Designing an antibody Fv against a molybdopterin converting factor

The binder covers two short helical stretches, and the loop that joins them, on a molybdopterin converting factor from Gammaproteobacteria. This surface has a glutamate and an arginine at one end, small nonpolar residues in the middle, and a serine and a glutamine at the other end. All structures and binding outcomes described here are computed predictions, and none has been measured in an experiment.

Target sequence: MNDDLANITLEANGALIDHLGETAEIAMGPPYTVERVRGVAAERWPAAVGLISQSACARGDALLADDDEVTDGETIVLVPPVSGG

Starting design: VH: DVQLQESGPSLVKPSQTLSLTCSVTGDLVALGPWSWIRKFPGNRLEYMGFVDSDGKTDYNPSLKSRISITRDTSKNQYYLDLNSVTTEDTATYYCANDLFGYWGQGTLVTVSA VL: DIVLTQSPATLSVTPGNSVSLSCRASQSVNTVLHWYQQKSHESPRLLIKYASKLQSGIPSRFSGSGSGTDFTLSINSVETEDFGMYFCQQLNDLPWTFGGGTKLEIK

Predicted structure:
């Protein structure tokens, strides 16, 4: 019954590494969107809900919007806000 | 659809351990954070803690070492133990998934001699 | 602990009118704030997640706004079924905390 799951690799940066490690994998069902990636990540690492909510999502160097599509096998970079300078 | 149901005693004596069970259907206890939340007389809600998909727990510091949250993924249940209760622990206890807004019906537990 | 202060404590309204309920946080919770309704003898019902995202199955007369420390739940054209308690919850920082609630009652 898991035939429609997409496997997404999350690459963590900054303070997120303390929660997810440098990389982590998630499996997600539809809808296959960046917003769903955030939801699944928050579910998996609930102590990091605040950091995940504040983080930008990127594909390579391109920032993604919440309604952008993600695809099976893809790597999504989570970039938390940095404080100070 | 996800459903959560609390079960356990409705009356506990001071100094005893309050033990509750949450039975979950429609989702897997192994996958999400599962919380215990209580509502005191006077409508004050208090997050007590959760157990996450790795079995890792977070506890409200207000409960210190009195609280234990555990799970049995084969029964799709998770549990609350609250040690050394006093009358101040009288409340309606809910099991919940805060992220998706699933809540059980709540069970009133009275702590009284 | 992040303190959430809800105001007013009680709000009396005639059905058909619109209302706004306030939740203020003692420090920023970004947008990680949920709104719940709880009627007598029922469990809390999630209305709004992440400050402004309407939960599936909730009527569109409910809406949420705000970020940081100031948040608002709005009910456009209150119906008799809307009377009850309303709570905000922040999930930005552990321990997660709730506001003290606003009672919405018929005027």
């Amino acid at each position: 019954m898991n035939d429609d799951l997409a496997n997404i690799t999350l690459e963590a940066n900054g303070a997120l590494i303390d929660h997810l490690g440098e990389t982590a994998e998630i499996a997600m069902g539809p809808p296959y969107t960046v917003e769903r990636v955030r939801g699944v990540a928050a579910e998996r690492w609930p102590a990091a809900v605040g950091l995940i909510s504040q983080s930008a999502c990127a594909r390579g160097d391109a920032l993604l919007a919440d309604d952008d599509e993600v695809t099976d096998g893809e790597t999504i970079v989570l970039v938390p806000p940095v404080s100070g300078g | 659809d996800v459903q959560l149901q609390e079960s356990g005693p409705s009356l506990v004596k001071p100094s005893q351990t309050l033990s509750l069970t949450c039975s979950v259907t429609g989702d897997l206890v192994a996958l999400g954070p599962w919380s215990w939340i209580r509502k005191f007389p006077g409508n004050r809600l208090e997050y007590m803690g959760f157990v996450d998909s790795d079995g890792k727990t977070d506890y409200n510091p207000s409960l210190k070492s009195r609280i234990s949250i555990t799970r049995d993924t084969s029964k799709n249940q998770y549990y609350l133990d609250l040690n050394s209760v006093t009358t101040e622990d009288t409340a309606t206890y809910y099991c919940a998934n805060d992220l998706f807004g699933y809540w059980g019906q709540g069970t009133l537990v009275t702590v009284s001699a | 602990d992040i303190v959430l202060t809800q105001s007013p404590a009680t709000l009396s309204v005639t059905p058909g009118n619109s209302v706004s309920l306030s939740c203020r946080a003692s420090q920023s919770v970004n947008t990680v704030l949920h709104w719940y309704q709880q009627k007598s003898h029922e469990s809390p019902r999630l209305l709004i997640k992440y400050a402004s995202k309407l939960q599936s199955g909730i009527p569109s007369r409910f809406s949420g706004s705000g970020s940081g420390t100031d948040f608002t739940l709005s009910i456009n054209s209150v119906e008799t079924e809307d009377f009850g308690m309303y709570f905000c919850q922040q999930l930005n920082d552990l321990p997660w905390t709730f506001g003290g609630g606003t009672k919405l009652e018929i005027k």

Binder residues are marked HC for the heavy chain or LC for the light chain, and unmarked residues belong to the target. Numbering runs sequentially along each chain and follows no antibody scheme.

In the starting model, HC Pro33, HC Phe50, HC Asp52 and LC Trp96 surround target Pro46, and LC Leu94 rests on Ala47. HC Leu99 lies across Ala42, Glu43 and Val49, while HC Pro33 and HC Phe100 also touch Glu43. Salt bridges join HC Asp54 to Arg44 and LC Lys53 to Glu35, and LC Asn30 hydrogen bonds to Gln54. Each variant is made from, and compared with, the best design so far, called the working design.

1. The variant with HC L31F, HC F50Y and LC L91S underperforms the starting design in silico. HC Tyr50 lies against Pro46 as the phenylalanine does, HC position 31 still has no lasting contact, and LC position 91 still only grazes target Val49 and Gly50. The contacts do not explain the loss, and the mutations are dropped.

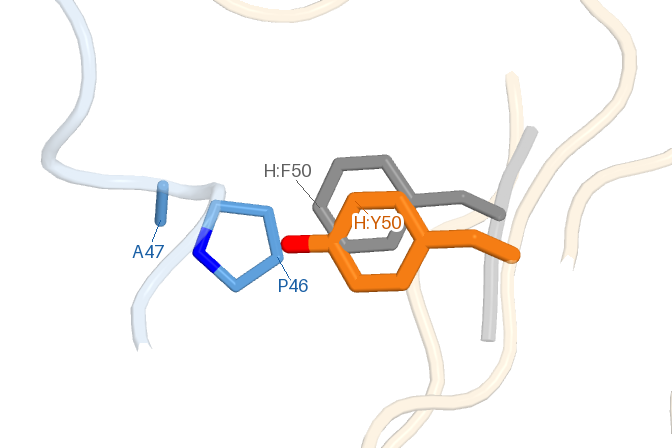
HC F50Y beside target Pro46 and Ala47, with the old side chain in gray, the new one in orange and the target residues in blue. Only one of the repeated predictions is pictured each time, with dashes for its possible hydrogen bonds; the text follows the consensus of the predictions, so the two can differ.

2. With HC S53V, LC T31I and LC Y50F, computed binding goes down. HC Val53 settles against Arg44 and LC Phe50 against target Val49 and Ser53, where the original residues make only glancing contact, while LC position 31 loses its faint touch on target Ser53. Each mutation removes a hydroxyl group, so the closer packing may not repay the loss of polarity. The starting design stays.

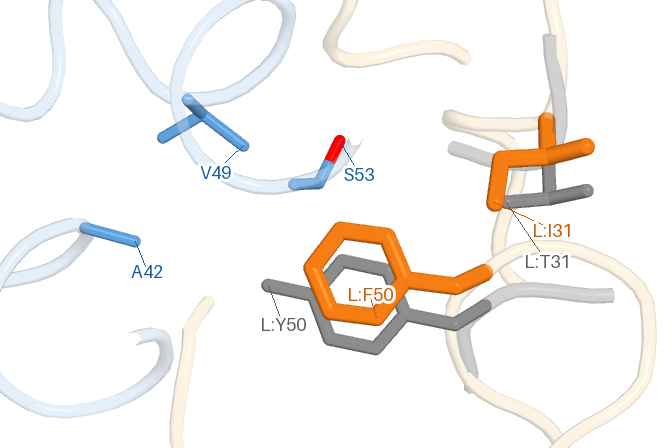
LC Y50F and LC T31I with target Ala42, Val49 and Ser53.

3. Combining HC P33I with LC Y50G is expected to reduce affinity sharply. In the working design, HC Pro33 touches Glu43 and Pro46, and LC Tyr50 brushes target Ala42, Val49 and Ser53. The variant cannot be placed reliably on the target, so its contacts are unknown. Crowding by the branched isoleucine and a gap left by the tyrosine ring are both possible causes, and neither mutation is kept.

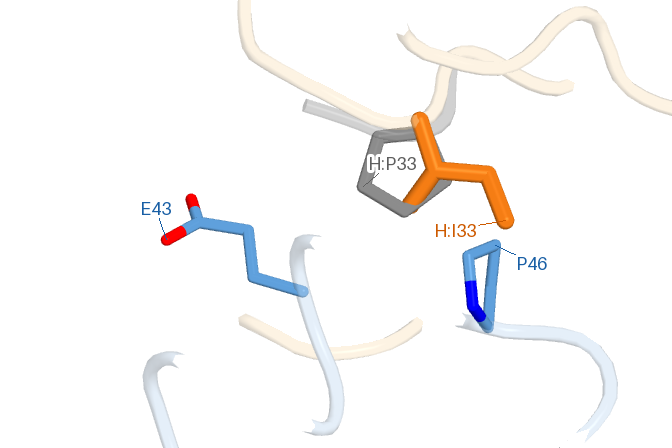
HC P33I near target Glu43 and Pro46, with the variant laid onto the earlier design's pose.

4. The variant carrying HC S53V, HC D54L and HC N97D is expected to be a much weaker binder and is set aside. The model finds no dependable binding position for it. Leucine cannot replace the salt bridge from HC Asp54 to Arg44, which makes that mutation a reasonable suspect. However, the valine next to it or the new negative charge at HC position 97, previously without steady contact, could also contribute.

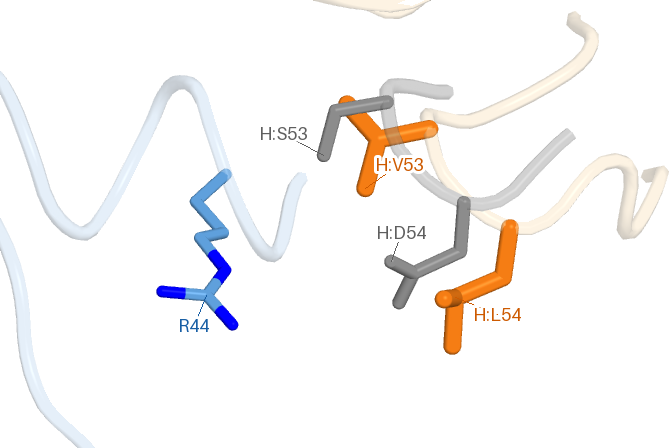
HC S53V and HC D54L with target Arg44.

5. Together, HC L31R, HC G32R and HC P33V are predicted to be very harmful. Neither arginine finds a steady partner on the target. HC Val33 keeps the proline's contact with Pro46 but not with Glu43, and HC Asp52 also comes away from Pro46. Three consecutive substitutions may reshape this loop, though their effects cannot be separated. The working design is unchanged.

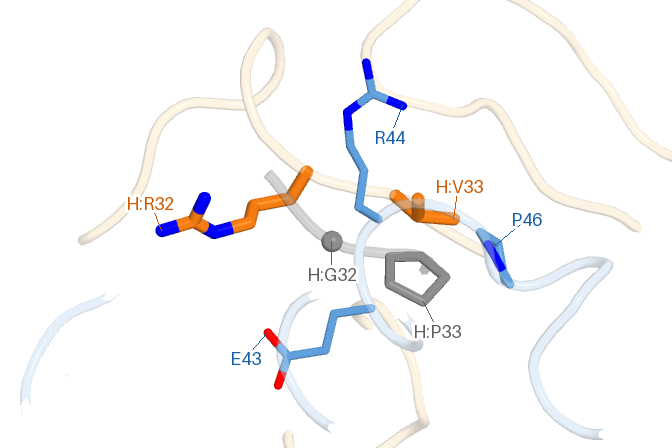
HC P33V and HC G32R with target Glu43, Arg44 and Pro46.

6. With HC F100R and LC V32T, computed binding goes up. HC Phe100 merely lies against Glu43, whereas arginine keeps that contact and adds a salt bridge. LC Thr32, similar in shape to the valine it replaces, turns a faint touch on target Ser53 into a hydrogen bond, and LC Tyr50 now rests on the same serine. Each mutation gives a polar target residue a complementary partner, so either may account for the gain. Both enter the working design.

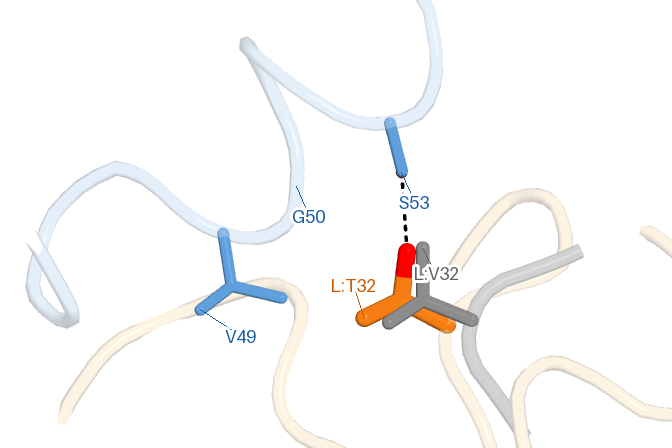
LC V32T with target Val49, Gly50 and Ser53.

7. The pair HC P33A and HC D52S is expected to enhance affinity. Unlike proline, alanine has a backbone NH, and HC Ala33 forms a backbone hydrogen bond to Glu43 while giving up contact with Pro46. The smaller HC Ser52 touches Arg44 as well as Pro46. Its neighbor HC Ser53 now bonds backbone to backbone with Glu43, and through its hydroxyl to the backbone of Glu43 and Arg44. This network appears to outweigh the loss of the LC Lys53 salt bridge, the LC Thr32 hydrogen bond and the packing of LC Asn30 against Gln54. Both mutations are carried forward.

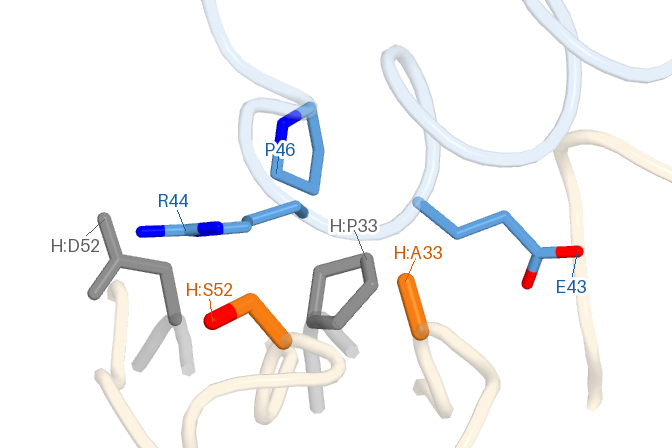
HC P33A and HC D52S with target Glu43, Arg44 and Pro46.

8. A variant with HC S53T and LC N92I underperforms the working design in silico. HC Thr53 retains the bond between its backbone and that of Glu43, but its side chain leans on Arg44 and no longer hydrogen bonds to the target backbone. LC position 92 only skims target Ala47 and Gly50 before and after. The extra methyl group of threonine may keep its hydroxyl from pointing as the serine's does. Neither mutation is retained.

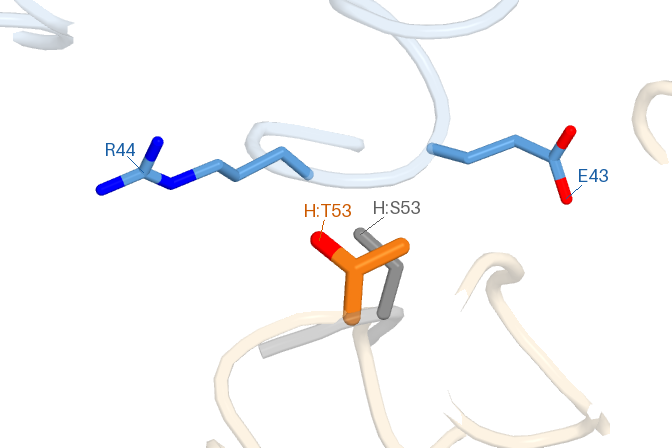
HC S53T with target Glu43 and Arg44.

9. Introducing HC S53R and LC L94Y is predicted to be harmful. HC Arg53 makes a salt bridge with Glu43, touches Val40 and bonds to the backbone of Ala27, but it also approaches the like charge of Arg36. The serine's hydroxyl bonds disappear, as do hydrogen bonds to Glu43 from HC Ala33 and HC Asn97. LC Tyr94 covers Ala47 much as leucine does. The new contacts, including light chain hydrogen bonds to Gln54, seem not to compensate, and the variant is discarded.

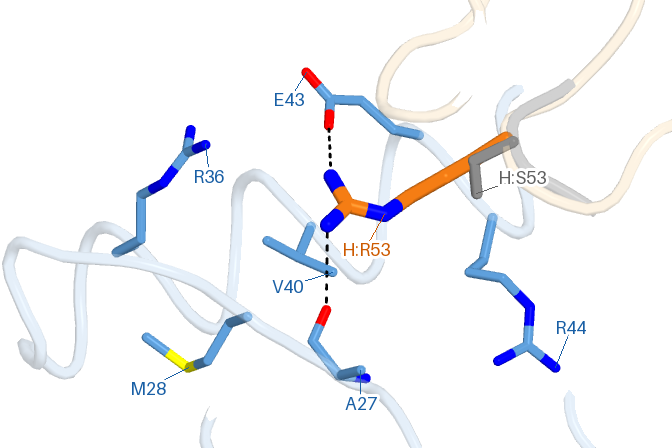
HC S53R among target Ala27, Arg36, Val40, Glu43 and Arg44.

10. With HC G32V and LC T31S, computed binding falls steeply. HC position 32 only grazes Glu43 as either residue, and LC position 31 loses just a faint touch on Gln54. The larger changes are indirect: HC Ala33 loses both its hydrogen bond and its packing with Glu43, and HC Ser52 leaves Arg44. Valine branches close to the backbone and may disfavor the loop shape these contacts need. The working design stands.

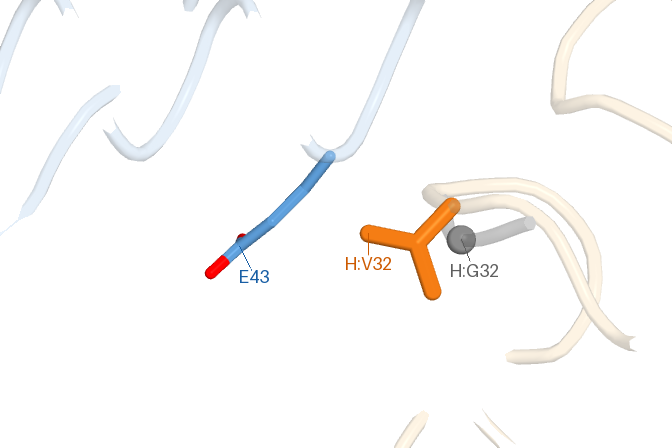
HC G32V near target Glu43, with the old binder laid onto the new pose.

11. The variant with HC A30S, HC G32R and HC D98L outperforms the working design in silico. HC Arg32 lies against Glu43, which glycine hardly reaches, while HC positions 30 and 98 remain without steady contact. HC Ala33 gains contact with Pro46, and HC Arg100 is no longer near Arg36, which may relieve repulsion. HC G32R also occurs in variant 5 without engaging the target, so its role probably depends on its neighbors. No single mutation can be credited, and all three are adopted.

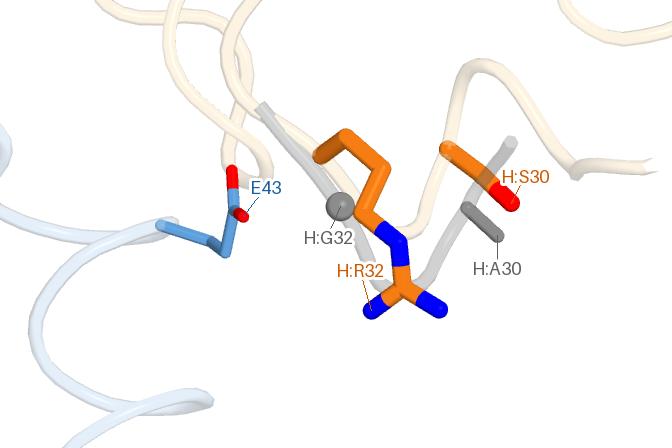
HC G32R and HC A30S with target Glu43.

12. HC A33H with HC F50L is expected to give a weaker binder. HC His33 keeps the backbone hydrogen bond to Glu43 and trades packing on that residue for a side-chain hydrogen bond. Both new residues still touch Pro46. The contacts offer no clear explanation, although histidine may fit less easily than alanine, or leucine may cover the proline less well than an aromatic ring. The pair is left behind.

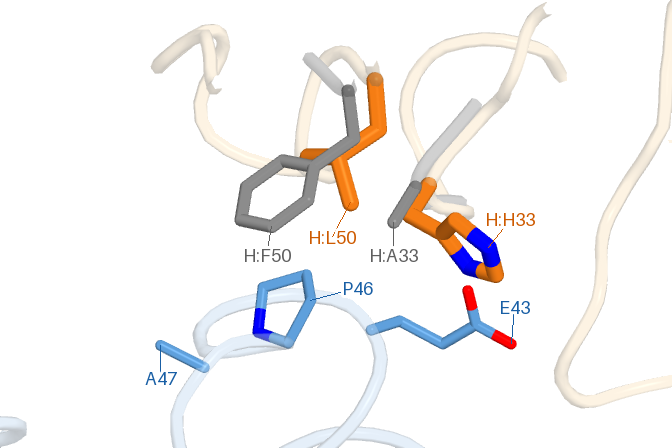
HC A33H and HC F50L with target Glu43, Pro46 and Ala47.

13. The combination of HC F50L, HC N97G and LC N30Y is predicted to be harmless, with computed binding about the same. HC Leu50 and LC Tyr30 maintain contact with Pro46 and Gln54 respectively, and HC Gly97 gives up a slight touch on Glu43. Elsewhere, HC Ala33 leaves Pro46, HC Leu99 leaves Val49, and HC Arg100 again nears Arg36. Tolerance of HC F50L here points toward the histidine as the difficulty in variant 12, although compensation by the other mutations is possible. With no gain, the working design stays.

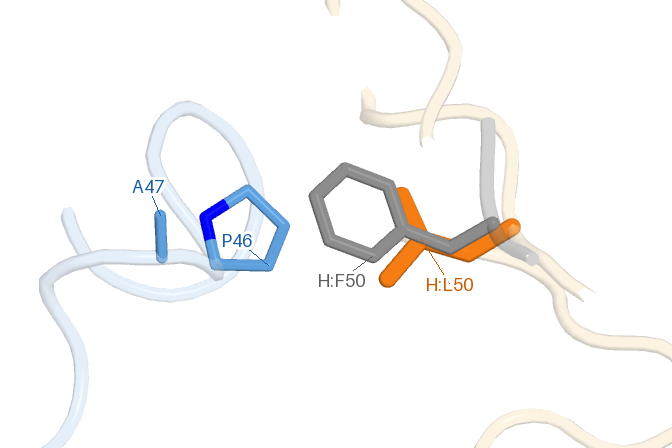
HC F50L with target Pro46 and Ala47.

14. Pairing HC N97T with LC W96V is expected to reduce affinity greatly, and no trustworthy model of the complex emerges. In the working design, HC Asn97 only brushes Glu43, whereas LC Trp96 sits against Pro46. Aromatic rings pack well on proline, and valine is far smaller, so losing the tryptophan is a plausible cause. An effect of the threonine cannot be excluded, and both mutations are rejected.

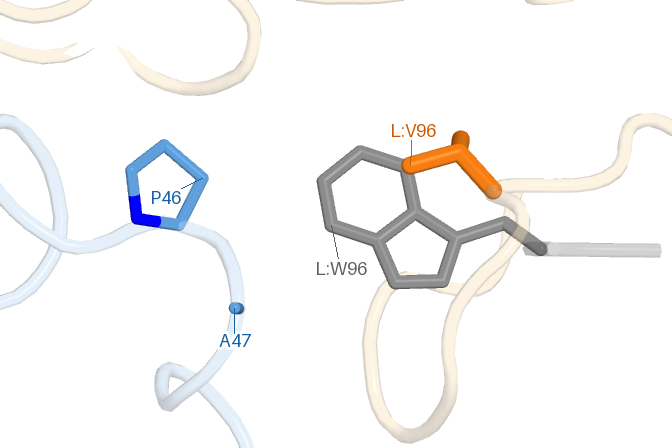
LC W96V with target Pro46 and Ala47.

15. The variant with HC A33P and HC R100F, which restores two starting residues, underperforms in silico by a wide margin. Both residues still touch Glu43, but the backbone hydrogen bond from HC position 33 and the salt bridge from HC position 100 are gone. HC Ser53 also loses its bonds to Glu43. The light chain regains polar contacts with Gln54 and Glu35, apparently too little to make up the difference, and the variant is not kept.

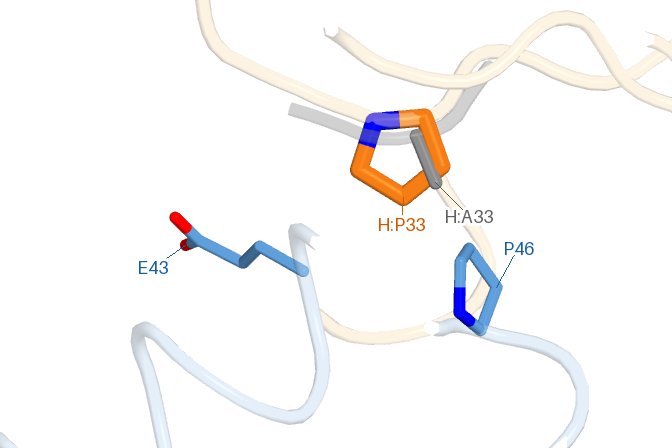
HC A33P with target Glu43 and Pro46.

The best design overall is variant 11, which is predicted to bind far better than the start. It carries HC A30S, G32R, P33A, D52S, D98L and F100R, together with LC V32T, and its interface is modelled with confidence.

Final design: VH: DVQLQESGPSLVKPSQTLSLTCSVTGDLVSLRAWSWIRKFPGNRLEYMGFVSSDGKTDYNPSLKSRISITRDTSKNQYYLDLNSVTTEDTATYYCANLLRGYWGQGTLVTVSA VL: DIVLTQSPATLSVTPGNSVSLSCRASQSVNTTLHWYQQKSHESPRLLIKYASKLQSGIPSRFSGSGSGTDFTLSINSVETEDFGMYFCQQLNDLPWTFGGGTKLEIK

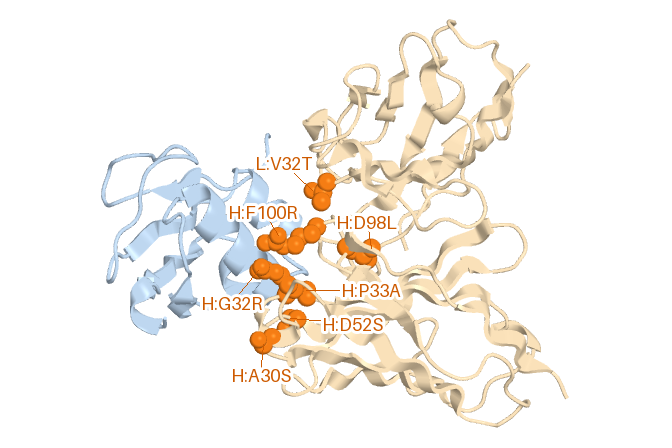
The whole final complex, with the target in pale blue, the binder in pale orange and the side chains that differ from the start as orange spheres.

The predictions chiefly favor a binder that gives target Glu43 and Arg44 polar partners for both side chains and backbone. HC Arg100 and HC Asp54 supply the opposite charges. Small residues, alanine at HC position 33 and serines at HC positions 52 and 53, appear to permit close hydrogen bonding, with HC Arg32 lying alongside Glu43.

The nonpolar middle of the site is best served in these models by hydrophobic cover: LC Trp96 and HC Phe50 on Pro46, LC Leu94 on Ala47, and HC Leu99 across Ala42 and Val49. Leucine at HC position 50 is tolerated in one combination. At the edge, LC Asn30, LC Thr32 and LC Tyr50 meet target Gln54, Gly50 and Ser53, where the contacts seem more negotiable.

Because the mutations come in groups, the cautions remain inferences. The predictions disfavor proline or larger side chains at HC position 33, valine at HC position 32, replacement of HC Ser53, loss of either charged partner at HC positions 54 and 100, and a small residue in place of LC Trp96. They also disfavor gaining peripheral contacts at the expense of the hydrogen bonds around Glu43.